# Nanobody replacements against an Asgard CRM domain protein

The target is a CRM domain-containing protein from the Asgard group.

Target sequence: MKNDKDSVRIKITWQEPALMQIGKGGVSANIIEEAKRLLKKHQYMKVRILRSALGDSTKGDLLSSLCQKTGAKLDGFRGNTAVIYKTRQMQAFQ

Starting nanobody, numbered sequentially: QVQLVESGGGLVQPGGSLRLSCAASGFNIGFYVLAWFRQAPGKEREGVSWLEGWNDRTTYVDSVKDRFTISRHNANNTVYLQMNMLKPEDTAIYYCAASDSDGSDREESSYIYWGQGTQVTVSS

Predicted structure:
Amino acid sequence: MKNDKDSVRIKITWQEPALMQIGKGGVSANIIEEAKRLLKKHQYMKVRILRSALGDSTKGDLLSSLCQKTGAKLDGFRGNTAVIYKTRQMQAFQ
Amino acid sequence: QVQLVESGGGLVQPGGSLRLSCAASGFNIGFYVLAWFRQAPGKEREGVSWLEGWNDRTTYVDSVKDRFTISRHNANNTVYLQMNMLKPEDTAIYYCAASDSDGSDREESSYIYWGQGTQVTVSS
């Protein structure tokens, strides 16, 4: 029931443009604050991970850091994009 | 300090069961594709099962389907392989591996973290 509506929102989010890019600075304080703002407004968003964001890191580590610091969950990643989400219910537990 | 450490291998009779464990440290398995590979004597290493750490979606090669189950436990950052109805042809060194690619890529070359392997021997 709840998962069905979340699944539809996530599918739409995968088809929409990325709302932010993560580049040379990686998961910086500015990136974290912007991601929090976007997640509060949109709850679901696609992010693009530029190659310059990785350095010696992996997409998995980058996304783990972003999700940990924003309280978001990962839906998955495809190539250099990922969908993360933090629903209003998830934000109420913060 | 990324590390994958397999355990649970051993000697078992045909028809028996074993449960392999793969303890991960230095990264969160929920953001990776986790897989078990195996290498039988004289053969190339082959993928056996795959798990997407963020949604628990699993895939298996036909030869182990319905006998092997890959799973994970988030709290201890560990991946498991339950192997039932074991056959002599399952004899191999089993390796745990992780990839930061999406779940569509099953090729060994896309796996960036590897354990040391654990021996499974199925013999009468």

All structures and binding changes here are computed predictions, and none has been checked by measurement.

## F to Q at position 31

The nanobody's F31, in CDR1, rests against target G60, L63, S64, C67 and L74. What happens with glutamine there?

Prediction: Binding is expected to be much weaker. The mutant has no reliable placement, suggesting that a polar amide suits this largely nonpolar patch poorly.

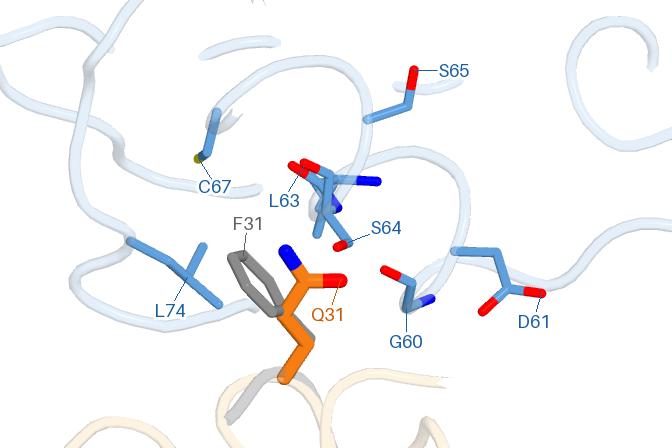
F to Q at position 31, overlaid on the earlier pose, with the old side chain gray, the new one orange and target residues including L63, C67 and L74 blue. The close-ups each come from a single predicted structure, whose polar contacts are dashed; the description keeps to bonds found in a majority of the models.

## F to S at position 31

Can little serine take over F31's contacts with the target's helix and L74?

Prediction: The mutant scores far below the start, and its position is uncertain. Serine probably leaves most of the patch uncovered.

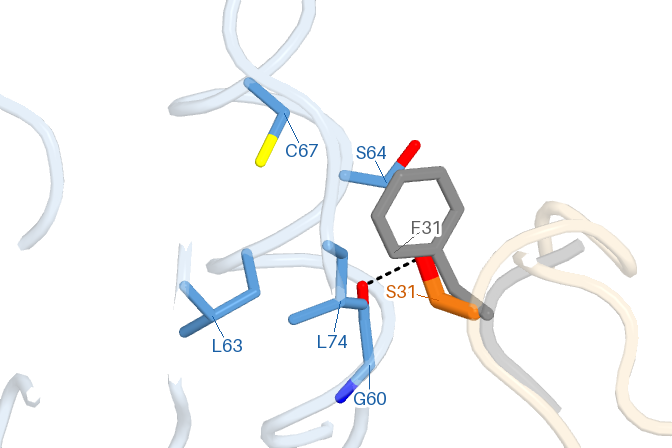
F to S at position 31, beside target L63, C67 and L74.

## F to H at position 31

How does histidine, another aromatic ring, fare on the patch F31 covers?

Prediction: It is expected to reduce affinity sharply. No dependable binding arrangement emerges, perhaps because this ring is smaller and more polar.

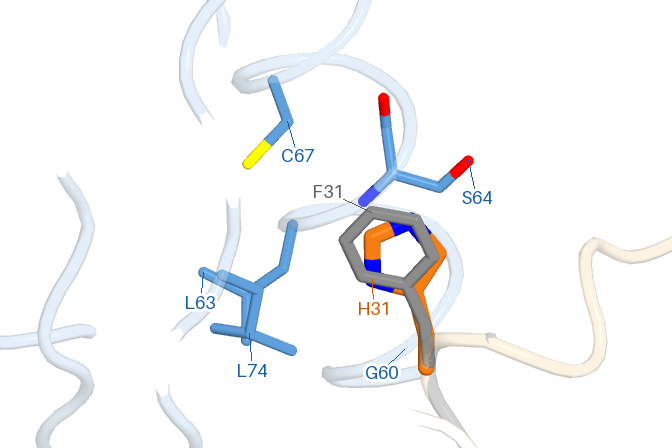
F to H at position 31, overlaid on the earlier pose near target L63, C67 and L74.

## F to L at position 31

And leucine, which is nonpolar like target L63 and L74, two of F31's partners?

Prediction: Binding is again expected to be far weaker, with the pose unresolved. Hydrophobicity alone seems insufficient without phenylalanine's broad, flat shape.

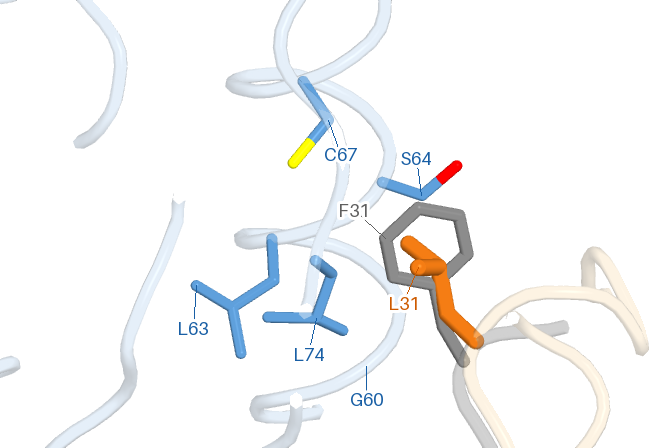
F to L at position 31, beside target L63, C67 and L74.

## G to F at position 30

The nanobody's G30 only grazes target L74. What does phenylalanine do here?

Prediction: It is predicted to be very harmful, and the complex cannot be modelled with confidence. The ring may crowd or reshape the loop carrying F31.

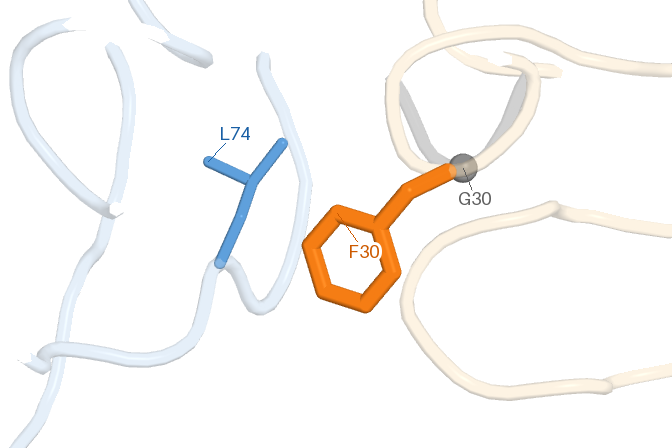
G to F at position 30, near target L74.

## S to A at position 99

S99, in CDR3, has no consistent contact with the target. Does removing its hydroxyl matter?

Prediction: The replacement is expected to enhance affinity, making this the best design so far. A99 also stays clear of the target, but neighboring D100 gains a hydrogen bond to the backbone of target G60. Alanine may help position the loop.

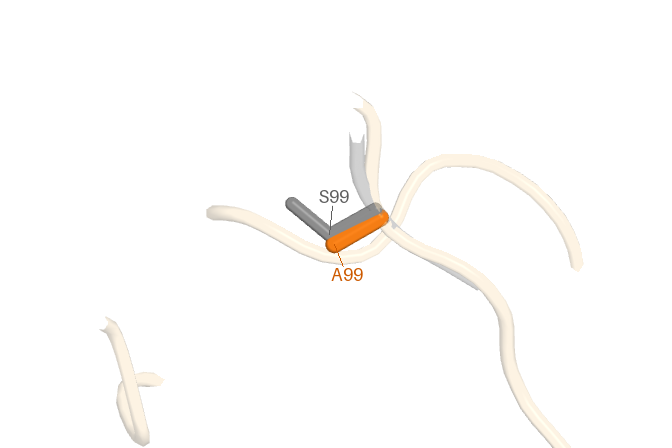
S to A at position 99, with no target residue close enough to draw.

## G to V at position 53

G53, in CDR2, makes no regular target contact. What follows from a branched valine?

Prediction: The mutant scores far below the A99 design. V53 adds no contact, and D100 loses its bond to target G60. Extra bulk may disturb the binding loops.

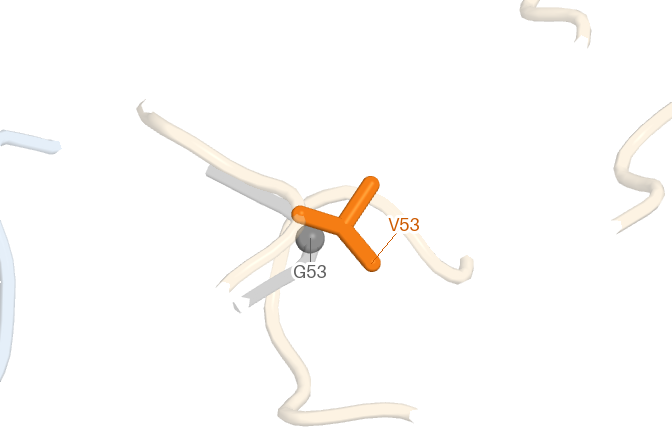
G to V at position 53, with no target residue close enough to draw.

## D to L at position 102

The nanobody's D102 lies against target F77 and R78. How does leucine compare?

Prediction: Modelled binding is much weaker. L102 keeps F77 but loses R78, and D100's bond to G60 disappears. A bulky nonpolar group may be a poor neighbor for the charged arginine.

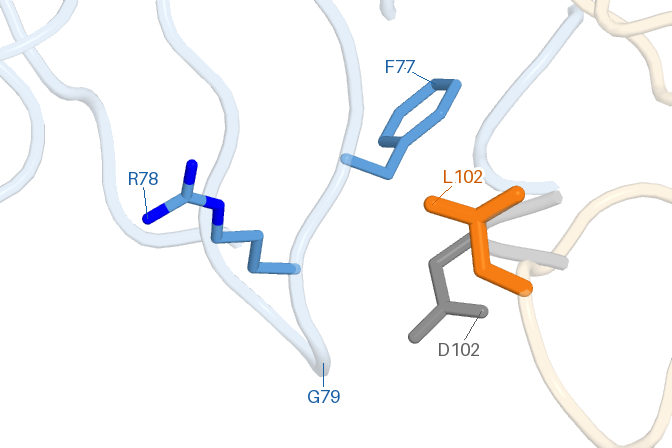
D to L at position 102, beside target F77, R78 and G79.

## G to D at position 30

What if G30, at the fringe of target L74, becomes aspartate?

Prediction: This is expected to reduce affinity. D30 still just brushes L74, so contacts offer no explanation. Together with the phenylalanine result, it suggests that the loop needs glycine's small size or flexibility.

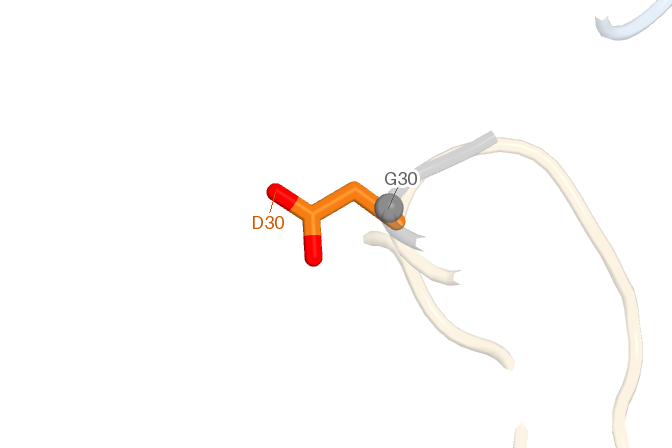
G to D at position 30, with no target residue close enough to draw.

## Y to F at position 32

The nanobody's Y32 rests on target G60 and hydrogen-bonds to T58 and D61, including D61's backbone. What is its hydroxyl worth?

Prediction: The mutant scores below the best design so far. F32 touches G60 and D61 but forms no hydrogen bonds, the likely cost. Nanobody I112 gains contact with T58 and Y113 bonds to D61, apparently without compensating.

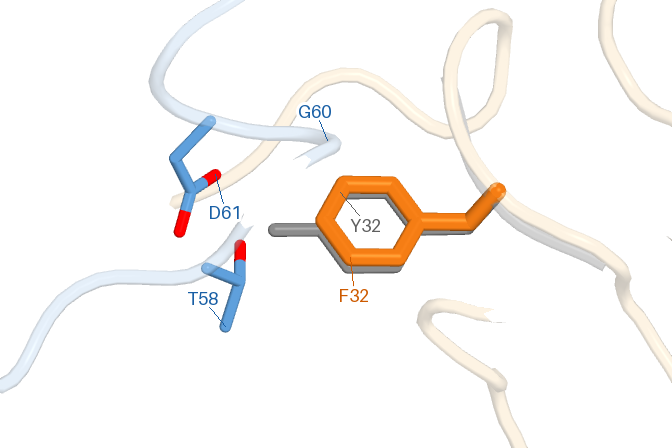
Y to F at position 32, beside target T58, G60 and D61.

## V to I at position 33 and S to Y at position 101

The nanobody's V33 has no lasting target contact, and S101 only skims target F77. What do two larger side chains bring?

Prediction: Binding is expected to be stronger, and both replacements join A99 in the best design so far. Y101 spreads over target F77, R78 and G79, while I33 remains out of contact. Nanobody W54 loses a hydrogen bond to D75's backbone, and D102 leaves F77. The new aromatic contact plausibly helps, but neither replacement is tested alone.

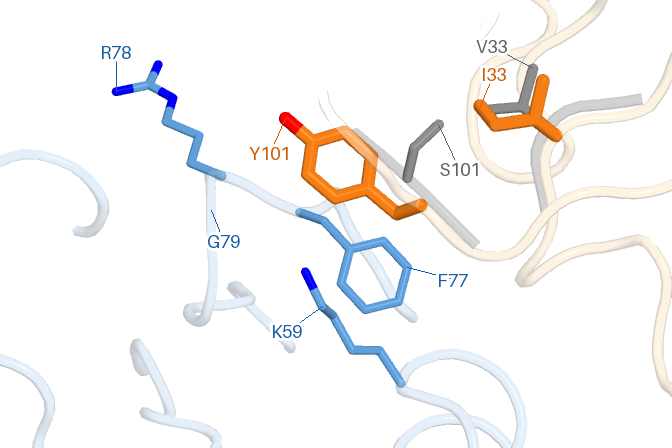
S to Y at position 101 and V to I at position 33, with target K59, F77, R78 and G79.

## Y to F at position 111

Y111, in CDR3, has no persistent target contact. Does its hydroxyl count?

Prediction: The replacement is predicted to be harmless, scoring about the same. F111 makes no contact either, which probably explains the indifference. The design keeps Y111.

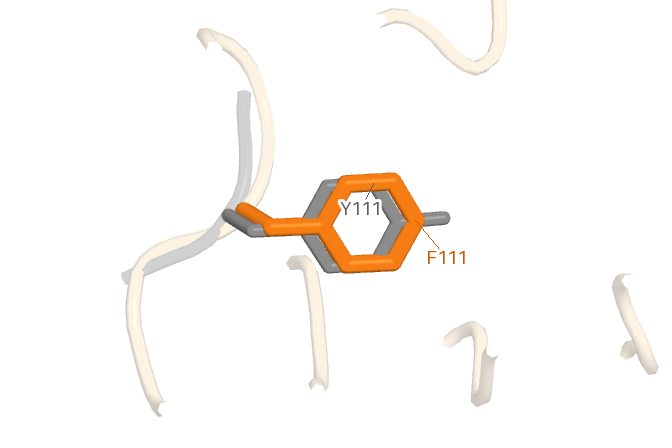
Y to F at position 111, with no target residue close enough to draw.

## Y to F at position 32, alongside I33 and Y101

Y32 still hydrogen-bonds to target T58 and D61. How does phenylalanine fare in the updated design?

Prediction: It scores far below the best design so far. F32 again touches G60 and D61 without those bonds. Nanobody Y113 again bonds to D61, but seems no substitute.

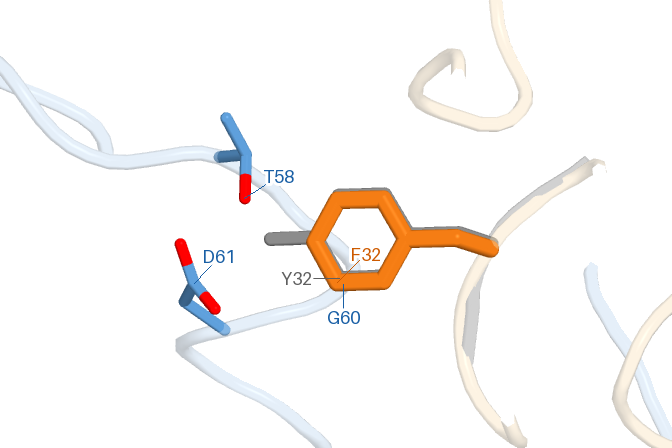
Y to F at position 32, with target T58, G60 and D61.

## F to A at position 31 and Y to L at position 32

F31 covers the target's L63 and L74 patch, while Y32 bonds to T58 and D61. What if both become aliphatic?

Prediction: The pair is expected to reduce affinity greatly, and no trustworthy pose results. Losing both rings and the hydroxyl probably removes the CDR1 anchor, though the effects cannot be separated.

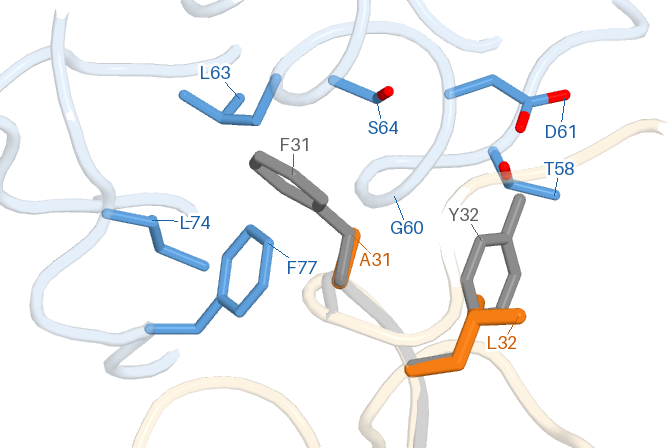
F to A at position 31 and Y to L at position 32, overlaid on the earlier pose near target T58, D61, L63 and L74.

## Y to D at position 101 and I to V at position 112

The nanobody's Y101 covers target F77, R78 and G79, and I112 lightly touches T58. How do smaller residues do?

Prediction: The mutant scores far below the best design so far. D101 only grazes K59 and F77, while V112 settles against T58. W54 regains its bond to D75's backbone, and D102 returns to F77. Losing the ring is a plausible cause, but valine may contribute.

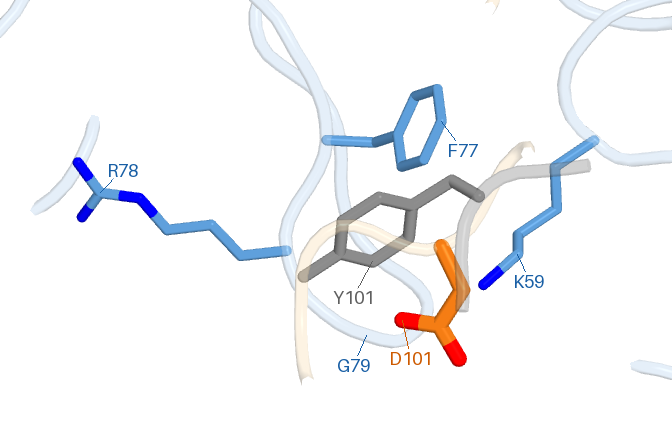
Y to D at position 101, beside target K59, F77, R78 and G79.

## D to S at position 102

In the best design so far, D102 no longer holds a consistent target contact. What does serine change?

Prediction: It is predicted to be helpful, and S102 is carried forward. Serine makes no regular contact either, so the cause is unclear. A small, neutral, polar residue may suit this loop better than aspartate or the leucine tried before Y101 arrived.

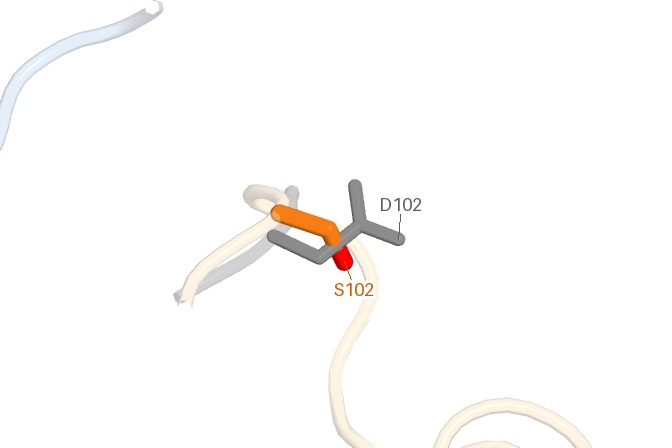
D to S at position 102, with no target residue close enough to draw.

## F to S at position 31, in the S102 design

F31 retains its contacts with the target's helix and L74. With CDR3 now altered, can serine stand in?

Prediction: Computed binding is much weaker, with no settled placement. The design apparently still depends on that ring.

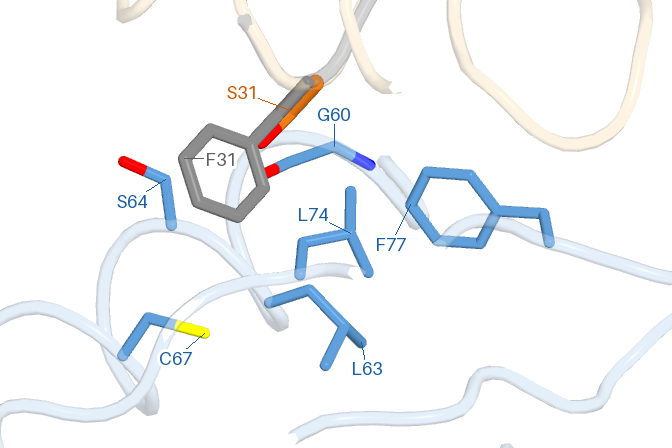
F to S at position 31, overlaid on the earlier pose near target L63, C67, L74 and F77.

## F to Y at position 31 and Y to L at position 113

F31 sits on its usual patch, and nanobody Y113 makes glancing contact with target D61. What happens when both change?

Prediction: The pair is predicted to be very harmful. Y31 keeps phenylalanine's partners, while L113 loses touch with D61. The added hydroxyl may fit poorly, or Y113 may support the loop, and this mutant cannot distinguish the two.

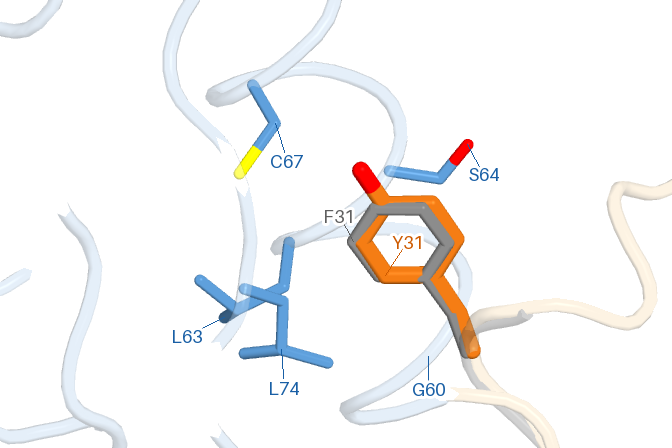
F to Y at position 31, beside target G60, L63, S64, C67 and L74.

## What this target wants from a binder

The best design overall carries I33, A99, Y101 and S102. It scores far above the start, and its interface is modelled with confidence.

Final sequence: QVQLVESGGGLVQPGGSLRLSCAASGFNIGFYILAWFRQAPGKEREGVSWLEGWNDRTTYVDSVKDRFTISRHNANNTVYLQMNMLKPEDTAIYYCAAADYSGSDREESSYIYWGQGTQVTVSS

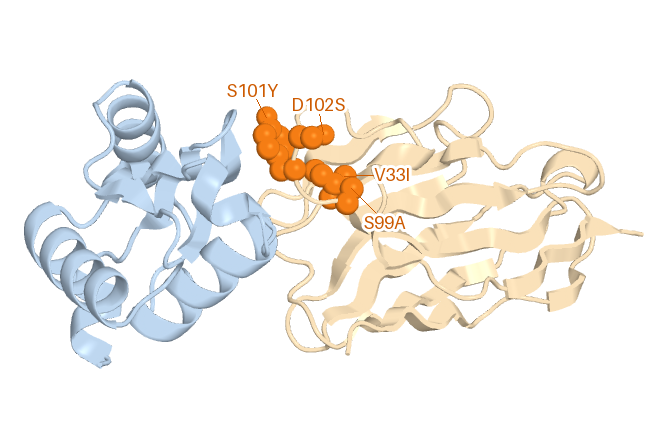
The final complex, with the target pale blue, the nanobody pale orange and side chains that differ from the start as orange spheres.

The predictions favor phenylalanine at nanobody position 31, against target G60, L63, S64, C67 and L74. Beside it they favor tyrosine at 32, able to hydrogen-bond to T58 and D61. W54, never varied, lays its large ring along the target strand from L74 to F77.

In CDR3, D100 hydrogen-bonds to the backbone of target K59 and G60. Y101 rests against F77 and R78 and bonds to K59 through its own backbone. An aromatic ring appears suitable there, although it was only changed alongside other replacements. Small residues, alanine at 99 and serine at 102, are favored nearby despite making no steady contact.

The predictions argue against smaller or more polar residues at 31, removing the hydroxyl at 32, placing leucine at 102 and enlarging the glycines at 30 and 53.